Designing a small binder for a PD(D/E)XK endonuclease domain

The target is a PD(D/E)XK endonuclease domain-containing protein from Oscillospiraceae. Its site combines an exposed strand, rich in aromatic and basic side chains, with a loop near the amino terminus.

Target sequence: MHSSYFVLKNKEGKQAEQIVKDYLTGRGYTVQDVSEEQDNYQNDIDFIVQKDGRTSKIEVKLDTRLAKTQNIAFEDAFYLKDKETGQTETREGYYHYSQCDFLIFVSPADNSLYMVHFRKLKENEISLENCFKFVKFYSYTDRCQKRMRIVPVSTLKEKGLLSVFSYQ

Starting binder, 72 residues: MSDYEEFLGKKPLKLNSGAIVELHFYRYDGQIYVLVEVDAPEELMDDIAEDIHDKVYKEYGVDPNVIFTKYE

The two are predicted to dock like this:
């Protein structure tokens, strides 16, 4: 649980994106990289992928602890305190604003992709309400709190919302 | 630059309040992080963090980033 904090600090988004791009290309998907486009800024979409007449929006996250914790951890909220005014600014985490169809967690520790059907998860969010746990992290140095929304991999698999693939 | 956090170990620490907490040490991106579960009012967090920071610095000679973990 402590280690979920470092998911937020990882700078290796581009490396994780390349792993997913290579994996999907090798599986016959046409992969359009939209991670640098400004019109996707608010949604954090990395790829638009196409196969067999179907189009999907993909967001990629790196999680170096997923193999050990077996928990999916979503960014739920950020609370930023202004030292001069004492006021706290609240920002939504991507769990609330992402428009992806699939959220893919790259797990380098076990060379696996944990693919969450995010659109269906959000459609069924009320029924999943009691399956989430929340963890707050407070950084003394940064004067911010980060809230993570956590669900076991097994729970999402049982509900048909997650699949795991080896990328080698 | 490290892609992964490295777990360095656990150590107990006695706070100025007398409470004993368990510190979890990590190295990430060339910096030391100390993660600790604390169930205290938010208005005391800065004082507790400074207490931990100073004791870790005095005992281990490192300047840690102190992170509190609180389960809901």
């Amino acid at each position: 649980m402590h280690s979920s904090y470092f998911v937020l600090k990882n700078k290796e988004g581009k490396q994780a994106e390349q792993i997913v791009k290579d994996y999907l290309t090798g599986r016959g998907y046409t992969v359009q990289d939209v991670s640098e486009e400004q019109d996707n800024y608010q949604n954090d979409i990395d790829f638009i992928v196409q196969k067999d007449g179907r189009t999907s929006k993909i967001e990629v996250k790196l999680d170096t602890r997923l193999a050990k914790t077996q928990n999916i951890a979503f960014e739920d909220a950020f609370y930023l305190k202004d030292k001069e005014t004492g006021q706290t600014e609240t920002r939504e985490g991507y769990y609330h604003y992402s428009q992806c169809d699939f959220l893919i967690f790259v797990s380098p520790a076990d060379n696996s992709l944990y693919m969450v059907h995010f659109r269906k998860l959000k459609e069924n969010e009320i029924s999943l309400e009691n399956c989430f746990k929340f963890v707050k992290f407070y950084s003394y140095t940064d004067r911010c709190q980060k809230r993570m929304r956590i669900v076991p991999v097994s729970t999402l698999k049982e509900k048909g919302l997650l699949s795991v693939f080896s990328y080698q | 630059m490290s892609d992964y956090e490295e777990f360095l170990g656990k150590k107990p620490l006695k706070l100025n309040s007398g409470a004993i907490v368990e510190l979890h040490f990590y190295r990430y991106d060339g910096q030391i992080y100390v993660l600790v579960e604390v169930d205290a009012p938010e208005e005391l967090m800065d004082d507790i963090a400074e207490d931990i920071h100073d004791k870790v610095y005095k005992e281990y000679g490192v300047d840690p980033n102190v992170i509190f973990t609180k389960y809901e």

All structures and effects here come from computation, not experiment. The binder's fourth strand pairs with the target's backbone from Phe134 to Tyr140, its helix lies beside target Tyr138 and Tyr140, and its sheet meets target Tyr5 and Phe6. Each variant is built from and compared with the best binder so far, the working design. Residues belong to the binder unless marked as the target's.

Does a variant with Tyr4 to Met, Tyr26 to Phe and Asp46 to Glu retain less affinity than the start? Yes, it is predicted to retain less. Originally, Tyr4 rests on target Thr64 and Pro108, Tyr26 meets target Phe6, and Asp46 bonds with target Tyr138 and Arg143. The variant cannot be placed reliably, so its contacts offer no explanation.

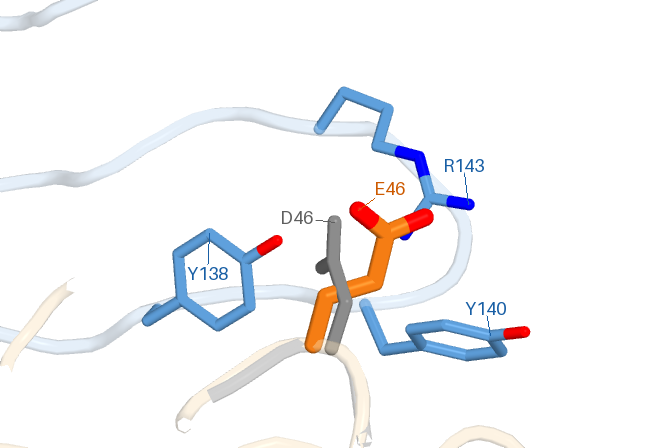
Asp46 to Glu, laid onto the earlier pose, with the old side chain gray, the new one orange and target Tyr138, Tyr140 and Arg143 blue. Throughout, dashed lines are the polar contacts of just the one model drawn; the description keeps to bonds found in a majority of the models.

Is a variant with His24 to Leu, Lys70 to Tyr and Tyr71 to Phe predicted to bind more strongly? No, it appears to bind more weakly. In the starting sheet, His24 touches target His2, Lys70 pairs with the backbone of target Lys136, and Tyr71 lies against target Met1 and Val135. Where their replacements sit is uncertain.

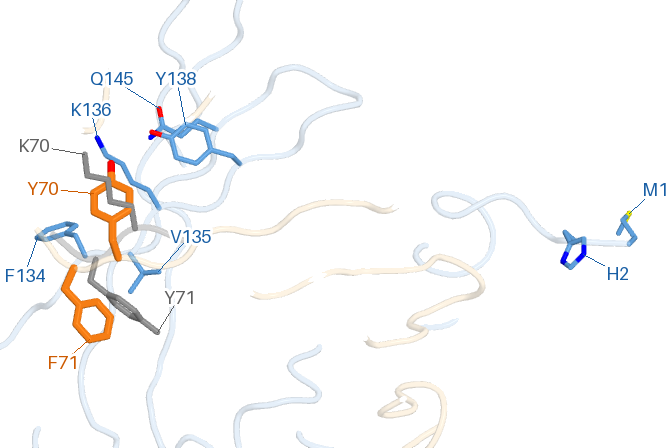
Lys70 to Tyr and Tyr71 to Phe, near target Met1, Val135 and Lys136.

How should we rate Ala49 to Met with Phe68 to Leu? Highly beneficial, by prediction, and this becomes the working design. On the helix, alanine reaches only target Tyr140, whereas methionine spans target Tyr138, Ser139 and Tyr140. Leu68 keeps phenylalanine's backbone bond and packing with target Tyr138. The pair may fill the space around that ring better, though neither edit can be credited alone.

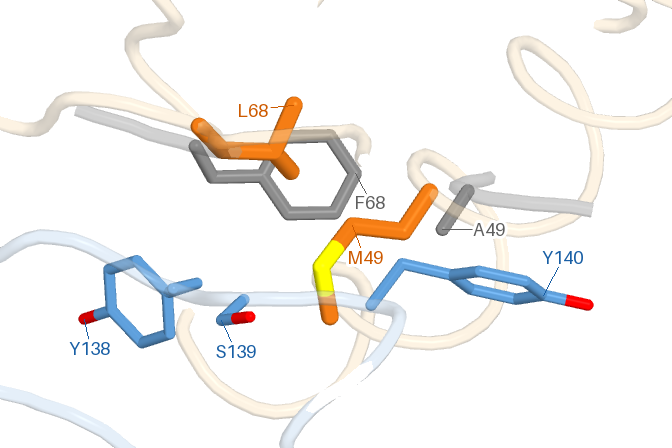
Phe68 to Leu and Ala49 to Met, beside target Tyr138, Ser139 and Tyr140.

Is binding lost with His24 to Tyr, Glu42 to Asp and Ile67 to Glu? Yes, predicted binding declines sharply. Ile67 lies against target Tyr5, Phe137 and Ser139, but glutamate keeps only the serine, and the binder shifts. A charge probably suits this aromatic patch poorly. Asp42 preserves the polar bonds of Glu42, while Tyr24 finds no lasting partner.

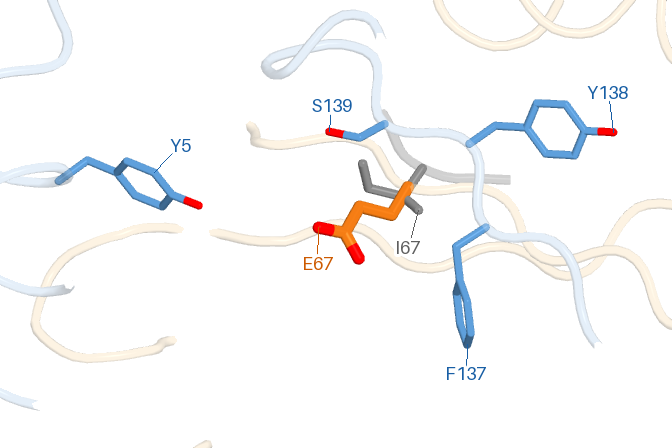
Ile67 to Glu, with target Tyr5, Phe137 and Ser139.

Would Tyr4 to Phe, Tyr26 to Gln and Tyr28 to Asn make the binder hold on more firmly? No, less firmly in the model. Position 4 lets go of target Leu62, Thr64 and Pro108. On the second strand, both tyrosines cover target Phe6, and Tyr28 hydrogen bonds to target Lys9 and Asn10. The smaller amides merely graze other residues, suggesting that the rings provide useful cover.

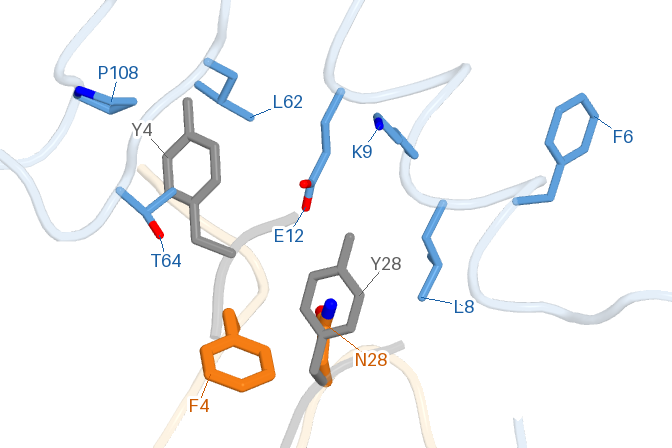
Tyr28 to Asn and Tyr4 to Phe, with target Phe6, Lys9, Thr64 and Pro108.

Do Glu37 to Leu and Pro64 to Tyr give the target a stronger partner? No, a much weaker one is predicted. Glu37, on the third strand, touches target Met1, and Pro64 only brushes target Thr141. No dependable arrangement emerges for the variant, and these modest contacts do not explain so large a loss.

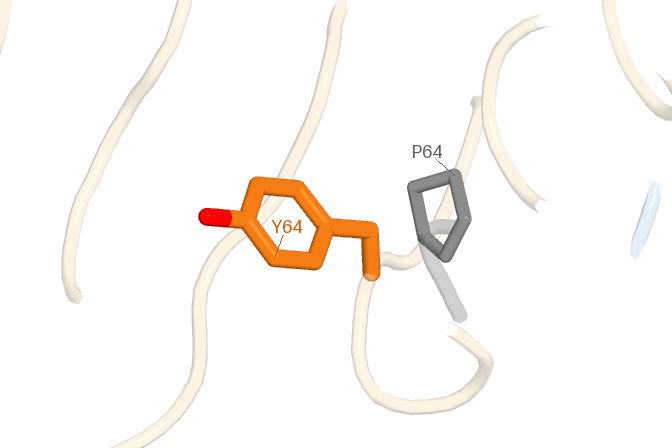
Pro64 to Tyr, laid onto the earlier pose, with no target residue close enough to draw.

Does a variant with Tyr4 to Phe and His53 to Arg retain less affinity? Yes, far less, as computed. Phe4 keeps target Thr64 and Pro108 but loses target Leu62. On the helix, Arg53 stays against target Tyr140 and adds a hydrogen bond, yet Val66 loses its backbone bond to that residue. Frayed strand pairing may outweigh the new bond.

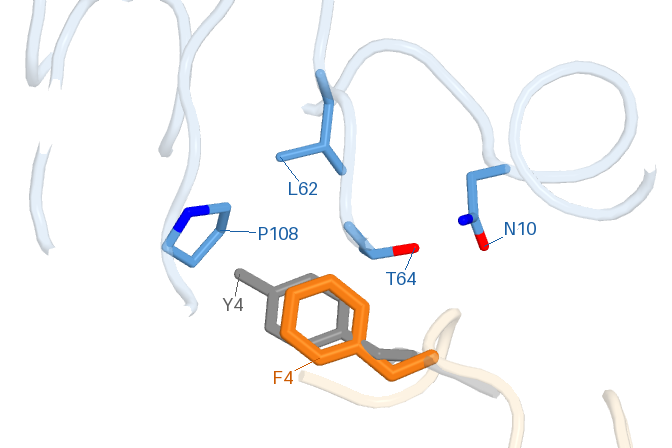
Tyr4 to Phe, near target Leu62, Thr64 and Pro108.

Is Tyr26 to Phe with Leu68 to Ala predicted to strengthen binding? No, it appears to weaken it greatly. Phe26 still meets target Phe6, and Ala68 still pairs with and touches target Tyr138, so the local contacts explain little. Elsewhere, Tyr28, Tyr33 and Leu35 each lose a contact near the target's amino terminus.

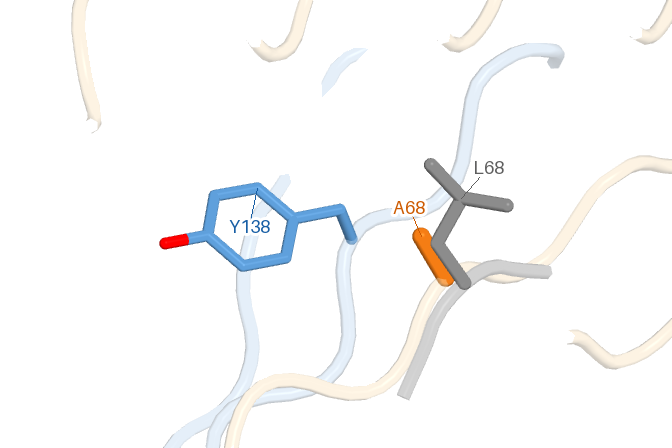
Leu68 to Ala, beside target Tyr138.

How do His24 to Tyr, Glu42 to Asp and His53 to Lys rate together? Very harmful, the prediction says. Tyr24 settles against target Met1, and Asp42 keeps target Lys136 and Tyr138 as partners. However, Lys53 gives up histidine's contact with target Tyr140, which may contribute to the decline.

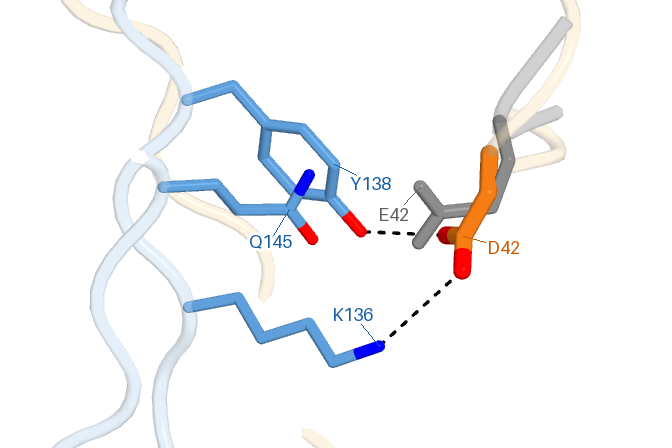
Glu42 to Asp, with target Lys136, Tyr138 and Gln145.

Is binding lost with Tyr33 to Thr and Glu42 to Asn? Yes, modelled binding falls steeply. From the third strand, Tyr33 covers target Tyr5, Phe6 and Lys9, while the short threonine scarcely reaches the first of them. Neutral Asn42 keeps a hydrogen bond to target Tyr138 but forfeits the salt bridge to target Lys136. Either loss could matter.

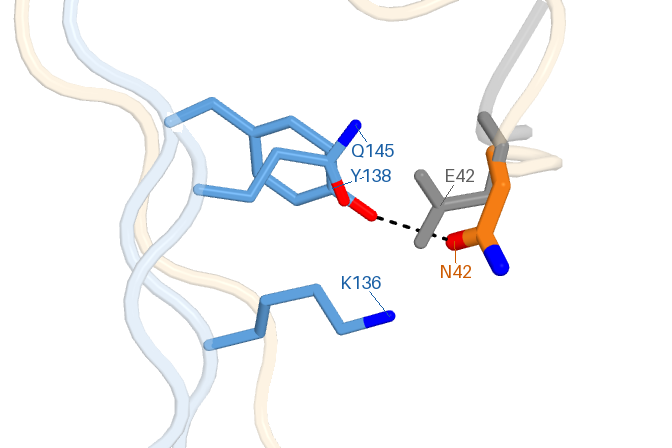
Glu42 to Asn, near target Lys136 and Tyr138.

With Leu35 to Met, Met49 to Leu and Lys70 to Trp, would the binder hold on more firmly? Yes, more firmly by prediction, and all three edits join the working design. Met35 keeps target Tyr5 and Phe6 and adds target Met1 and Phe137. Leu49 stays on target Tyr138 and Tyr140, trading target Ser139 for Arg143. Trp70 preserves the backbone bond and lays its broad ring against target Lys136, Tyr138 and Gln145. Wider packing across both parts of the site plausibly explains the gain.

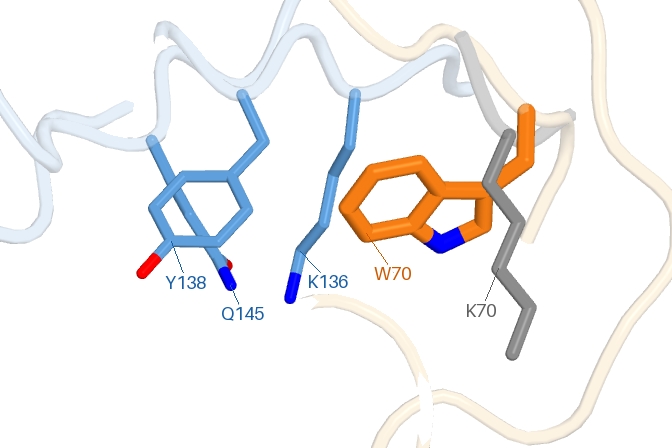
Lys70 to Trp, with target Lys136, Tyr138 and Gln145.

Do Val36 to Ser and Trp70 to Lys give the target a stronger partner? No, a far weaker one is expected. Lys70 keeps the strand pairing and touches target Tyr138, but loses the packing on target Lys136 and Gln145. Val36 has no regular target partner and serine only skims target His2, so that edit might act through the binder's own fold.

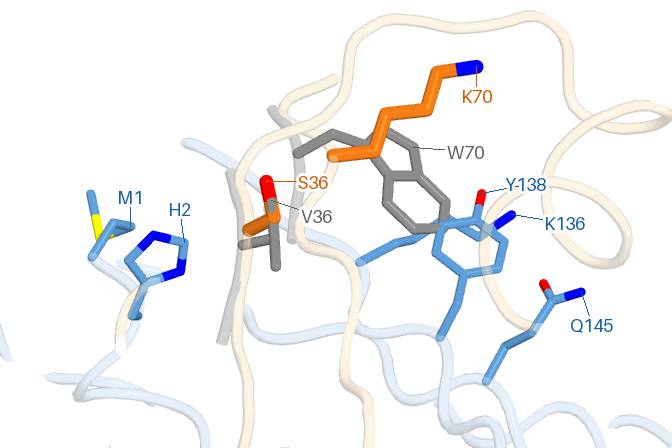
Trp70 to Lys and Val36 to Ser, with target His2, Lys136, Tyr138 and Gln145.

Does a variant with Tyr33 to Gln and Ile67 to Met retain less affinity? Yes, much less is predicted. In the working design, Tyr33 touches target Phe6, and Ile67 sits against target Tyr5, Phe137 and Ser139. Isoleucine's branched shape may suit this strand, but without a trustworthy model of the variant that remains a guess.

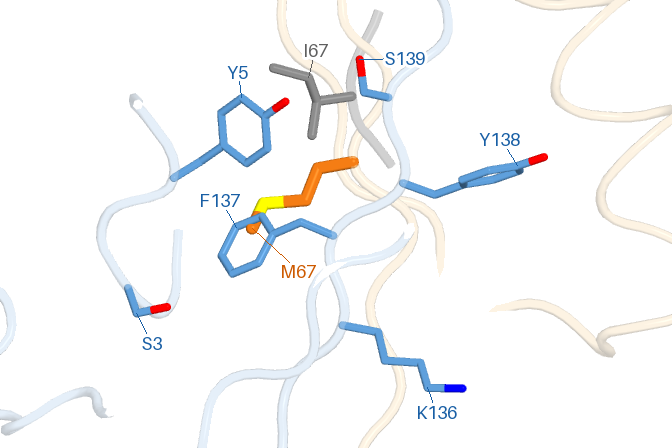
Ile67 to Met, laid onto the earlier pose, near target Tyr5, Phe137 and Ser139.

Is Leu49 to Val with Trp70 to Leu predicted to strengthen binding? No, it appears far weaker. Val49 no longer reaches target Arg143, and Leu70 keeps target Lys136 but loses target Tyr138 and Gln145. Both replacements are hydrophobic but smaller, so reach seems to count too.

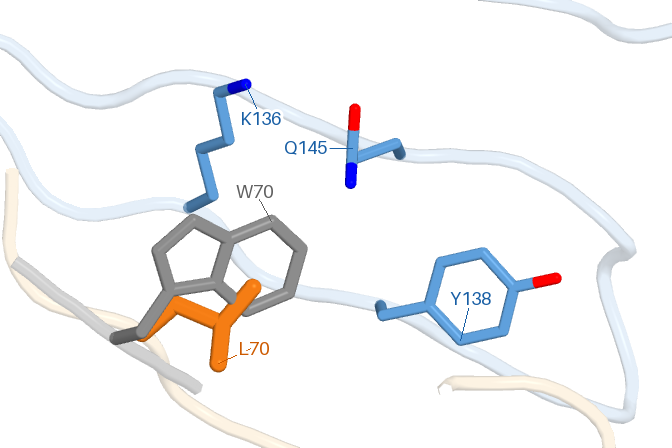
Trp70 to Leu, beside target Lys136, Tyr138 and Gln145.

How should we rate Tyr4 to Met with Asp46 to Gln? Very harmful to predicted binding. Met4 retains only target Thr64, leaving target Leu62 and Pro108. Gln46 still hydrogen bonds to target Tyr138 but lacks aspartate's salt bridges to target Lys81 and Arg143, a basic pair that probably favors a well-placed acid.

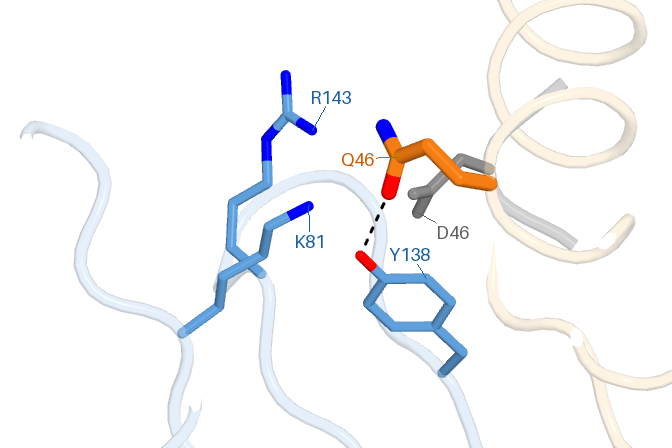
Asp46 to Gln, with target Lys81, Tyr138 and Arg143.

Is binding lost with Asp3 to His, Glu5 to Thr and Glu37 to Gln? Yes, computed binding declines. In the binder's opening loop, His3 sheds only marginal contacts, while Thr5 stays on target Phe6 but loses the hydrogen bond to target Thr64. Gln37 loses the bond to target His2. These missing polar links may account for the drop.

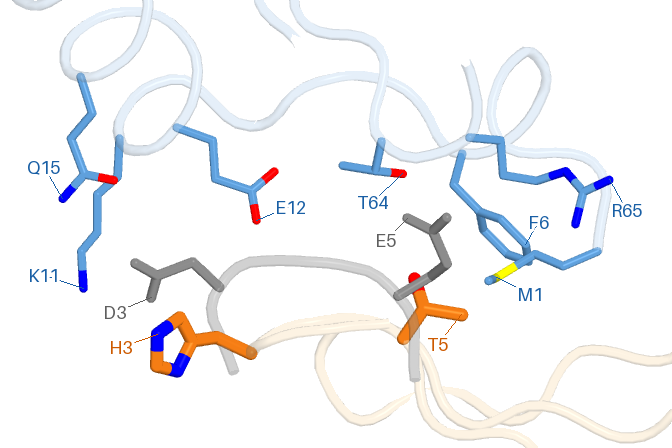
Glu5 to Thr and Asp3 to His, near target Phe6, Glu12 and Thr64.

Would Asn65 to Ile, Trp70 to Tyr and Tyr71 to Ala give a firmer hold? No, a far looser one is predicted. All lie on the pairing strand, where Asn65 bonds to target Ser139, Tyr140 and Thr141, Trp70 covers target Lys136 and Tyr138, and Tyr71 bonds to target His2. The variant's placement is unresolved, but isoleucine and alanine side chains cannot supply such hydrogen bonds.

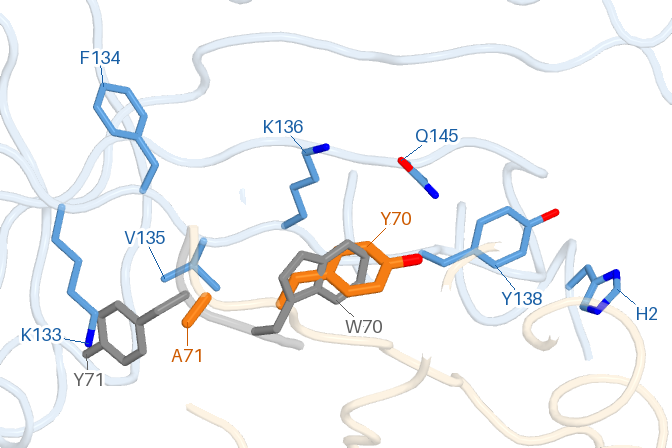
Trp70 to Tyr and Tyr71 to Ala, with target His2, Val135, Lys136 and Tyr138.

Do Glu5 to Phe, Ile67 to Leu and Glu72 to Tyr make a stronger partner? No, a much weaker one by prediction, with no reliable docked structure. The edits remove the acid that bonds to target Thr64, reshape the side chain against target Tyr5 and Phe137, and take away the side-chain charge paired with target Lys136 and Arg147. Any of these could contribute.

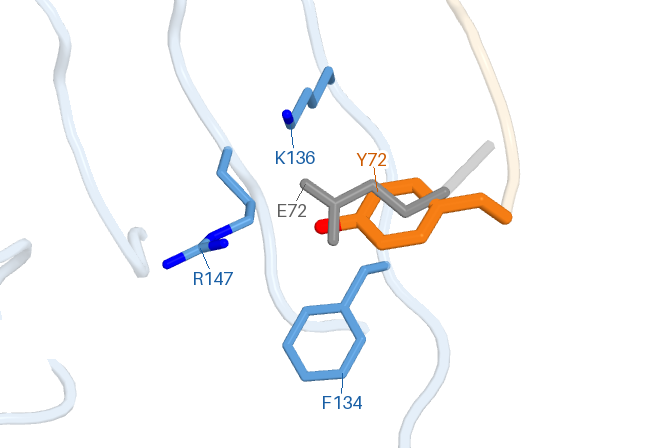
Glu72 to Tyr, near target Phe134, Lys136 and Arg147.

The best design overall carries Leu35 to Met, Ala49 to Leu, Phe68 to Leu and Lys70 to Trp. Its interface is modelled with confidence, and it is predicted to bind far better than the start.

Final sequence: MSDYEEFLGKKPLKLNSGAIVELHFYRYDGQIYVMVEVDAPEELMDDILEDIHDKVYKEYGVDPNVILTWYE

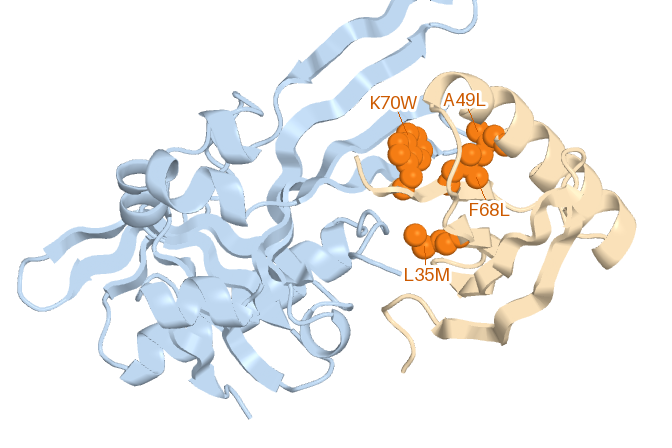
The final complex, target pale blue and binder pale orange, with side chains that differ from the start as orange spheres.

What, then, does this target want? The predictions favor a strand that pairs with its backbone through binder positions 66, 68, 70 and 72, carrying a hydrogen-bonding Asn65, a branched Ile67, leucine at 68, a broad Trp70 and an aromatic Tyr71. They favor a sizeable hydrophobic residue, leucine or methionine, at 49 against target Tyr138 and Tyr140, with His53 alongside. Around the target's amino-terminal loop they favor flexible Met35 and tyrosines at 26, 28 and 33, with Tyr4 reaching target Leu62 and Pro108. Acids complete the interface: Glu42, Asp46 and Glu72 face the target's lysines and arginines, while Glu5 and Glu37 supply hydrogen bonds.

The predictions discourage shrinking the packing residues, neutralizing those acids or putting a charge at 67, and even conservative swaps appear in poorer variants. Because every variant combines edits, these preferences are firmer for the combinations than for any single residue.